# Mutating a minibinder against a Bacillaceae SMI1/KNR4 family protein

The target is an SMI1/KNR4 family protein from Bacillaceae.

Target sequence: MMLDEIEDYFEITVKSILKSLSEANNTNNTEIYYYGSKVKYGFNFKEGATDTELRNFETKIGYKIPNDYKEFLQYTNGLEFQNDDAKILDIKEILESYEIFDYPEHMIIIATSLSSQLHIAINLLSSENDNNIYVVDPIADDYFMSIKSNFTEFLNRFLSCYGSDYWNWGLDSSDKVLKIEE

Starting minibinder: MDPQIRRVVDRVIEDLIRENMKYSGRARQFMVKVEATLDDGSRHTVSMYVYLNFLRDGSVEVLEKVKVKRIPN

Here is the predicted structure of the unmutated complex.
């Protein structure tokens, strides 16, 4: 009984996260506090990507994507936050970002956060499902910072904080400034 | 950046600002691709990332990144 309870507590999957959010949308009135204001917490789901679309995507980028990220795209090809302050990119948007940014080919941009002015990337050379999520400033694009997460962990936290830069919550801005000057 | 390309970029940004002025207190981002033909007849793809922050005082903060590629004949 206790082991079953612990095991259930730790069973967080992409599918379970998205199913819970889809069900919350159907009850249609969840609100959270976001930068000091009460806002509607909601997401716009898209049609999931087909197996053919996923194979074509991997062929175009020249890399396999992690299994948990593939499950996300199969459930919803991109995900829009209803406040428009963040989004998880669809395949077309990811491919378009290659035309604009000179990021390494193995670093694909999968999400944007307007409130933090950051892009979120997957490192496709990392071992599958292990510490492959990074962030980058799209304007000063010379440094990718690992947030020491896989896609499932990122998704859970990023959706929960409505697209905020939760990976910075252990640092304050004075620490960042001092490190830049050093 | 070539001044002719800079003028193309500035016009795209001006159009985006005009088309989105009603988003006061919000930010928007755009990925835009346009073709530019220079005075020498050469054609270029201009791919842009544009961040617009429509401040409540009516001003607009603009950040951009631009990539230019020549279109072969």
């Amino acid at each position: 009984m206790m082991l079953d309870e612990i095991e259930d507590y730790f069973e967080i999957t992409v599918k379970s996260i998205l199913k819970s959010l889809s069900e919350a949308n159907n009850t249609n009135n969840t609100e959270i506090y976001y930068y000091g204001s009460k806002v509607k917490y909601g997401f716009n789901f898209k049609e999931g990507a087909t197996d053919t679309e996923l194979r074509n995507f991997e062929t175009k980028i020249g890399y396999k994507i992690p299994n948990d990220y593939k499950e996300f795209l199969q459930y919803t090809n991109g995900l829009e936050f209803q406040n428009d302050d963040a989004k998880i990119l669809d395949i077309k948007e990811i491919l378009e970002s290659y035309e604009i940014f000179d990021y390494p080919e193995h670093m694909i941009i999968i999400a944007t956060s307007l409130s933090s002015q950051l892009h979120i990337a997957i490192n496709l050379l990392s071992s599958e499902n292990d510490n492959n999520i990074y962030v980058v400033d799209p304007i000063a694009d010379d440094y990718f910072m690992s947030i020491k997460s896989n896609f499932t962990e990122f998704l859970n936290r990023f959706l929960s904080c409505y697209g905020s830069d939760y990976w910075n919550w252990g640092l304050d801005s004075s620490d960042k400034v001092l490190k830049i000057e050093e | 950046m070539d001044p002719q390309i800079r003028r193309v970029v500035d016009r795209v940004i001006e159009d985006l600002i005009r088309e989105n002025m009603k988003y006061s207190g919000r930010a928007r981002q755009f990925m835009v691709k346009v073709e530019a033909t220079l005075d020498d007849g050469s054609r270029h793809t201009v791919s842009m990332y544009v961040y617009l922050n429509f401040l409540r005082d009516g001003s607009v903060e603009v950040l951009e990144k631009v990539k230019v590629k020549r279109i072969p004949n």

Every structure and effect described here comes from computer prediction rather than measurement.

## K33Y and S47M

The model says K33Y with S47M weakens the interface. In the starting design, our first parent, K33 on strand 1 forms a salt bridge with target E99, while S47 on strand 2 grazes target E99 and I100. The mutant cannot be placed reliably on the target. Losing the charge pair may contribute, but the two mutations cannot be judged separately, and neither is kept.

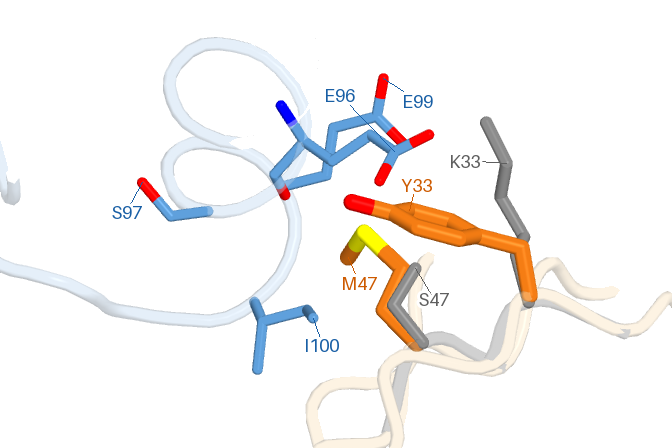
K33Y and S47M overlaid on the parent's pose near target E96, S97, E99 and I100, with old side chains in gray, new ones in orange and target residues in blue. Only one of the repeated predictions is pictured each time, with dashes for its possible hydrogen bonds; the text follows the consensus of the predictions, so the two can differ.

## Y49D

Y49D is predicted to reduce affinity. The parent's tyrosine, on strand 2, rests against target F101, P138 and I139, whereas the mutant has no dependable binding pose. A short, charged aspartate is probably a poor substitute for an aromatic ring on such a hydrophobic patch. Y49 stays.

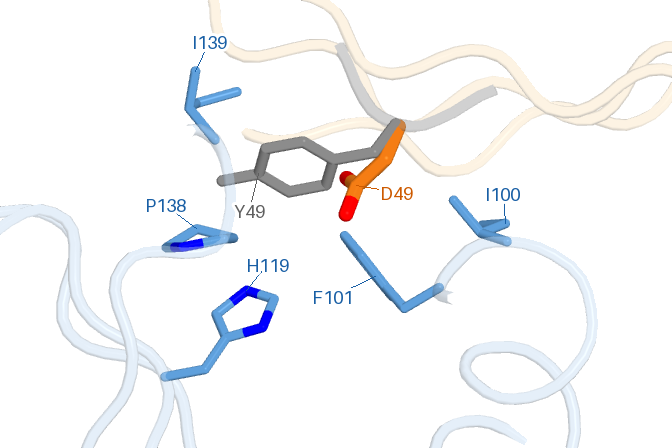
Y49D overlaid on the parent's pose, with target I100, F101, H119, P138 and I139.

## A27E

With A27E, the binder is expected to hold the target less tightly. A27 on strand 1 only brushes target L114, and the model finds no convincing placement for the mutant. A charge may be unwelcome beside that leucine, so the alanine remains.

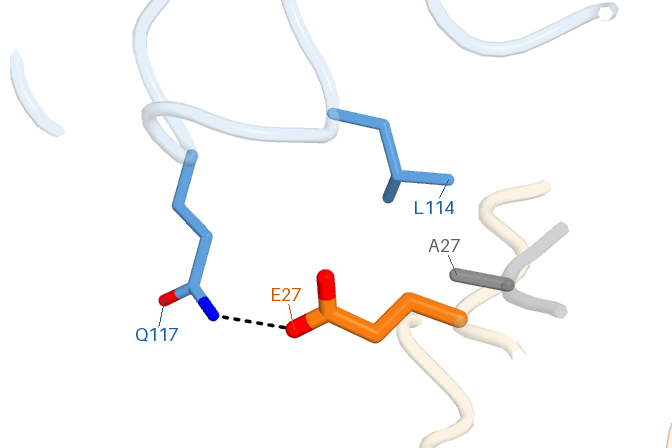
A27E beside target L114 and Q117.

## R28Q

According to the model, R28Q weakens the interface and is dropped. R28, next along strand 1, makes only marginal contact with target L114, and the mutant's pose is uncertain. So slight a contact does not explain the loss.

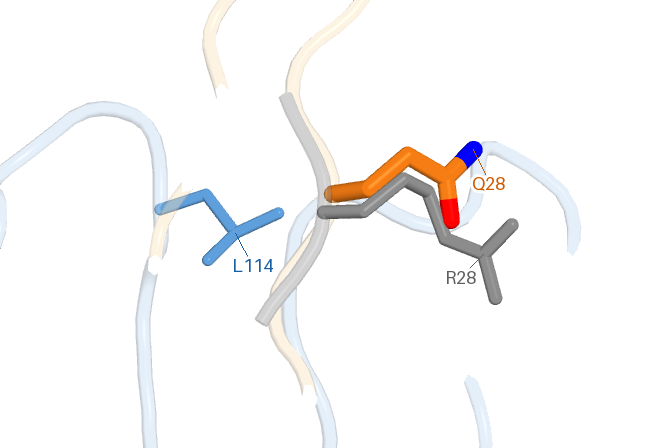
R28Q with target L114.

## R28M and M48R

The prediction for R28M with M48R is lower affinity. In the parent, R28 skims target L114, and M48 on strand 2 skims target I100; the mutant yields no trustworthy pose. These residues might matter more to the binder's own fold, but the contacts offer no answer. The parent is unchanged.

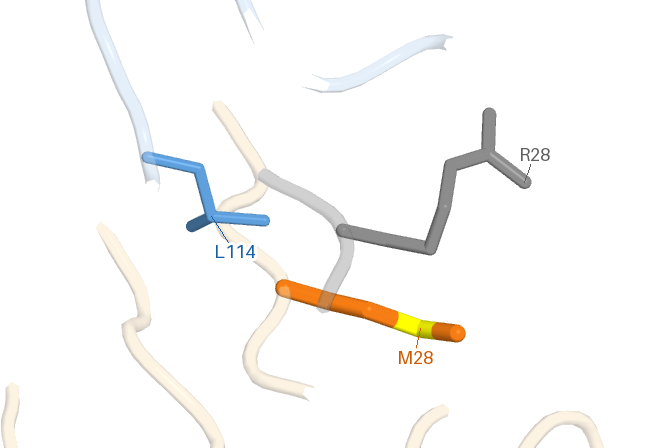
R28M near target L114.

## M31W

With M31W, the model suggests, the binder may well grip the target more tightly. The methionine on strand 1 lies against target S97 and I100. Tryptophan keeps S97 and reaches target L89, F101 and H119, so its broad ring plausibly fills this largely nonpolar site more fully. Binder S47 also gains a hydrogen bond to the backbone of target E99. This mutant becomes the parent.

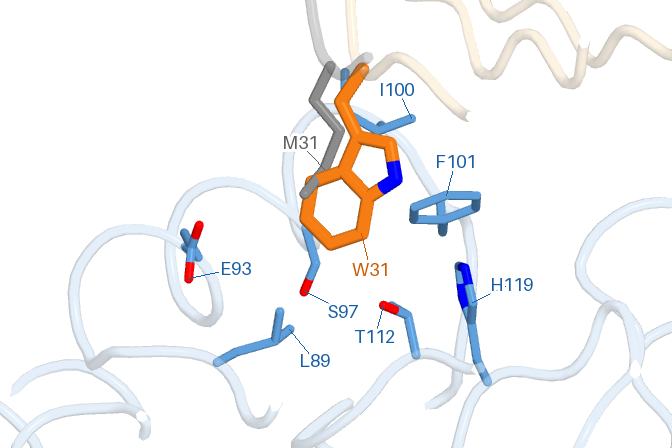
M31W among target L89, S97, I100, F101 and H119.

## W31Y and S47L

The model says W31Y with S47L greatly weakens the interface, leaving no reliable pose. Tyrosine offers a smaller ring where W31 meets target L89, S97, F101 and H119. Leucine replaces a serine that touches target I100 and hydrogen bonds to the backbone of target E99. Either change could be responsible, and both are discarded.

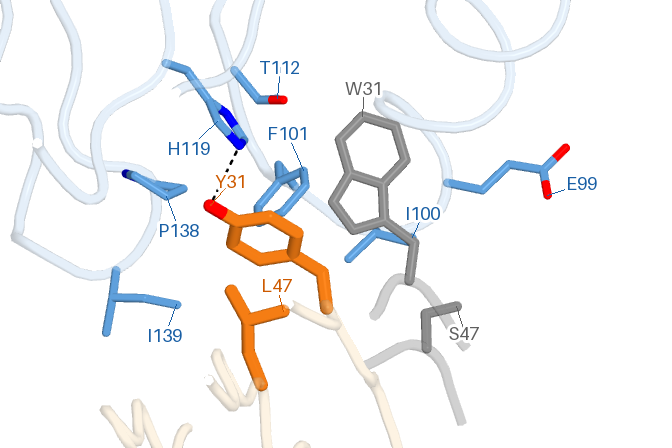
W31Y and S47L with target residues including E99, I100, F101 and H119.

## K33Y

On its own, K33Y is computed to be affinity-reducing. In the current parent, K33 hardly reaches target E99. Tyrosine makes more contact, lying against target E96, E99 and I100 and hydrogen bonding to the E96 backbone, so contact alone does not account for the result. A positive charge may simply suit this acidic helix better. K33 stays.

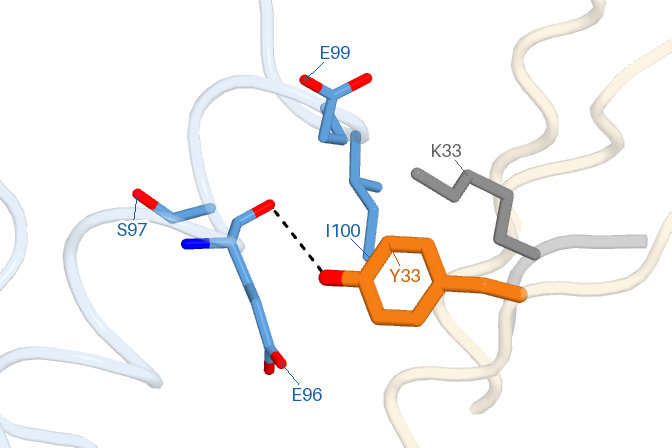
K33Y alongside target E96, S97, E99 and I100.

## S24I and K67R

With S24I and K67R, the binder is predicted to bind more strongly. Position 24 lies in a loop and has no consistent target contact as either residue. On strand 3, R67 retains the lysine's packing and salt bridge with target D102 but lacks its hydrogen bond to the backbone of target Y98. The contacts leave the gain unexplained, and neither mutation can claim it alone. Both pass into the new parent.

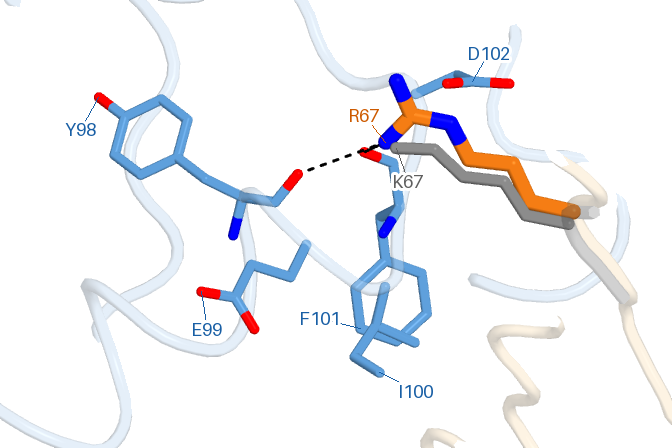
K67R beside the target stretch from Y98 to D102.

## S47Q

In the model, S47Q weakens the interface sharply. The parent's serine sits against target I100 and hydrogen bonds to the backbone of target E99, while the mutant has no well-defined pose. Glutamine can form hydrogen bonds too, but its extra length may spoil this one without supplying a replacement. The parent keeps S47.

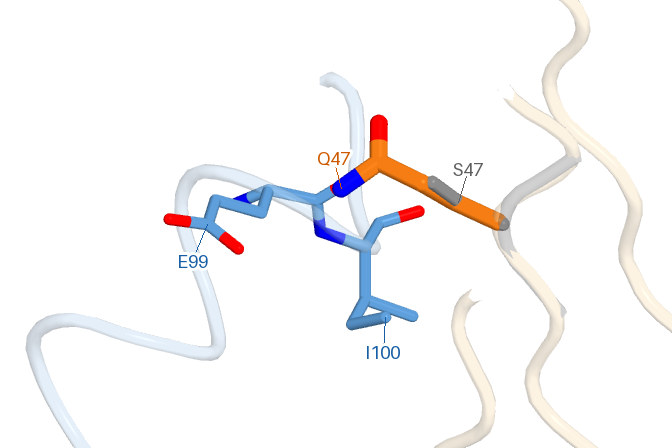
S47Q overlaid on the parent's pose next to target E99 and I100.

## Q29E and L63R

Together, Q29E and L63R are predicted to enhance affinity. On strand 1, Q29 hydrogen bonds to target T112 and touches L114; E29 lies against both and hydrogen bonds to target H119 instead. On strand 3, R63 preserves the leucine's contact with target I139 while adding a hydrogen bond to target Q117 and a salt bridge with target D137.

Arginine's long stem can stand in for a hydrophobic side chain while its tip reaches polar partners, which may be useful here. The credit belongs to the pair, however, and both are carried forward.

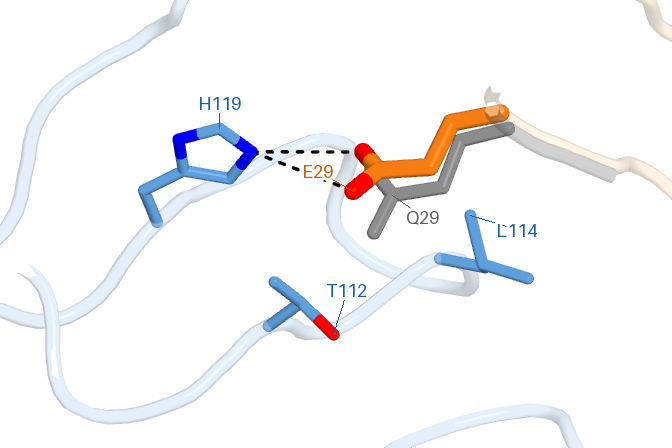
Q29E with target T112, L114 and H119.

## E29N

With E29N, the binder is expected to bind less well. Asparagine still touches target L114 but loses the contact with target T112 and the hydrogen bond to H119. Farther off, binder Y51 loses its hydrogen bond to target Q117, and binder R63 its salt bridge with target D137. The shorter, neutral side chain may let this part of the interface shift. E29 is retained.

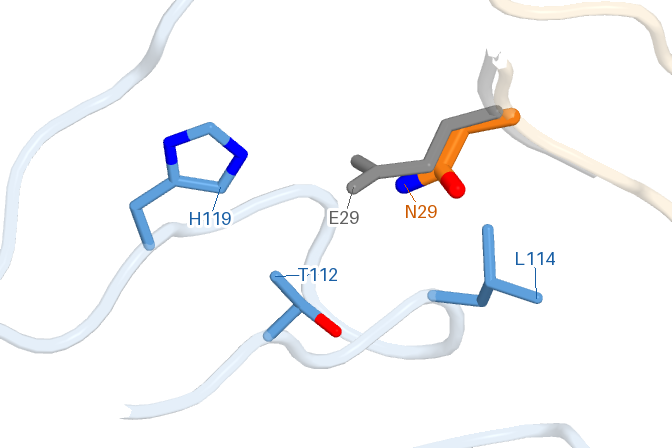
E29N with target T112, L114 and H119.

## S47R

The model says S47R strengthens the interface. Arginine keeps the contact with target I100, moves the backbone hydrogen bond from target E99 to I100, and adds a salt bridge with target D102. Binder R67 gains a salt bridge with target D141 while losing a hydrogen bond to the target's E99 backbone, and binder Y51 loses its hydrogen bond to target Q117.

Since glutamine fares badly here, as do the double mutants containing methionine or leucine, the benefit probably comes from delivering a positive charge rather than from length alone. This mutant is the new parent.

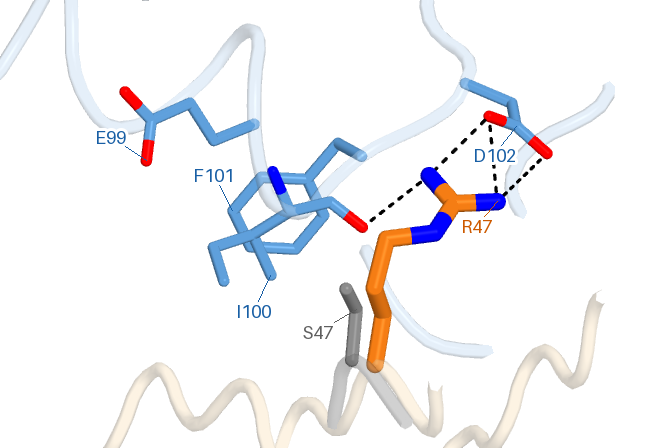
S47R near target E99, I100, F101 and D102.

## Y51F

Y51F is predicted to be roughly affinity-neutral. Either ring at this strand 2 position lies against target L114 and Q117. The parent already lacks the tyrosine's hydrogen bond to Q117, which may be why the hydroxyl is dispensable. With no clear gain, Y51 stays.

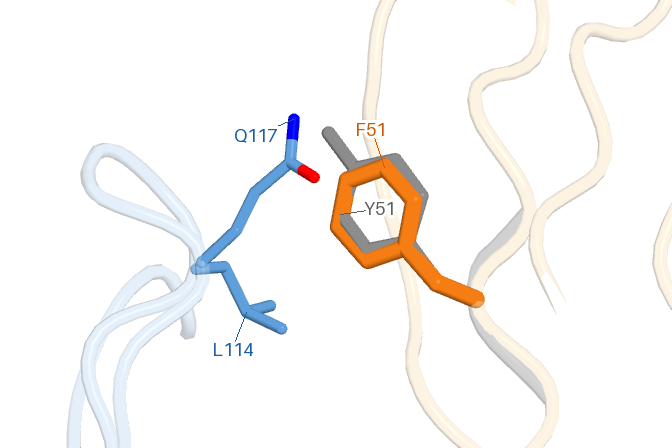
Y51F beside target L114 and Q117.

## A27V

With A27V, the modelled binder holds the target about as well as before. Valine settles against target L114, which alanine only brushes, but the added contact brings no clear benefit. Alongside A27E, this suggests that the position tolerates a small nonpolar side chain better than an acidic one. The parent keeps A27.

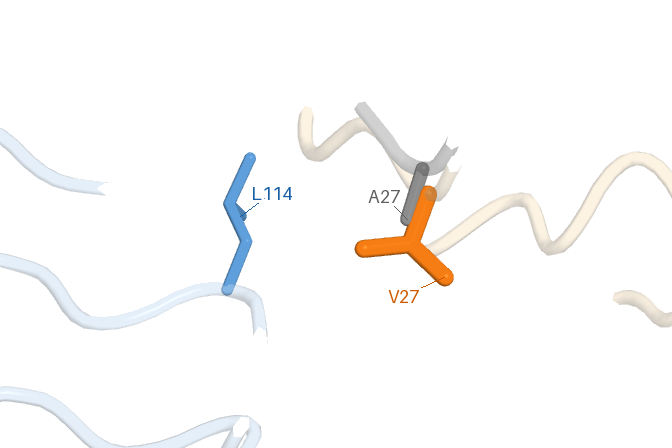
A27V next to target L114.

## The final design

The best design is the parent produced by S47R. It carries S24I, Q29E, M31W, S47R, L63R and K67R, and its interface is confidently modelled and predicted to be far better than the starting one.

Final sequence: MDPQIRRVVDRVIEDLIRENMKYIGRAREFWVKVEATLDDGSRHTVRMYVYLNFLRDGSVEVREKVRVKRIPN

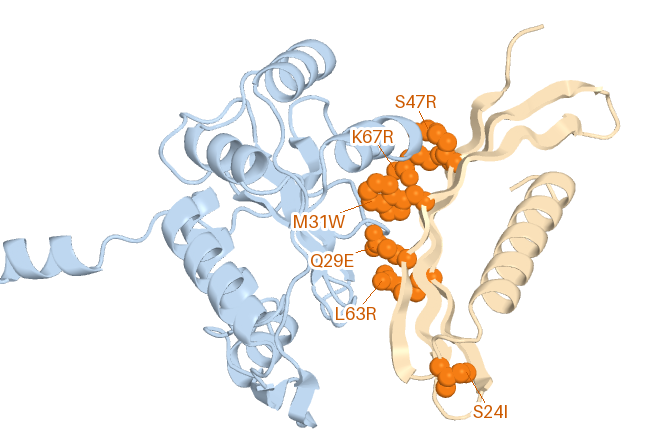
The whole final complex, with the target in pale blue, the binder in pale orange and the mutated side chains as orange spheres.

## What this target wants from a binder

The predictions favor an aromatic center presented on the binder's strands. Tryptophan at 31 covers target S97, I100, F101 and H119, while tyrosine at 49 meets target F101, H119, P138 and I139. At 51, either tyrosine or phenylalanine serves against target L114 and Q117. Nearby, glutamate at 29 reaches target H119 and is preferred to asparagine.

Around that center, the favored design answers the target's acidic residues with long, positive side chains. Binder R26 pairs with target D84, K33 with target E99, R47 with target D102, R63 with target D137, and R67 with target D102 and D141. Single mutations support the choices at 33 and 47. The arginines at 63 and 67 arrive in double mutants, and R26 is untested.

On the binder, the predictions argue against glutamate at 27, aspartate at 49, tyrosine at 33 and glutamine at 47, and cast doubt on other large neutral residues at 47. They also favor leaving R28 alone, despite its slight contact. Touching more of the target is not enough: the modelled preference is for rings on the nonpolar patch and positive charges within reach of its acidic rim.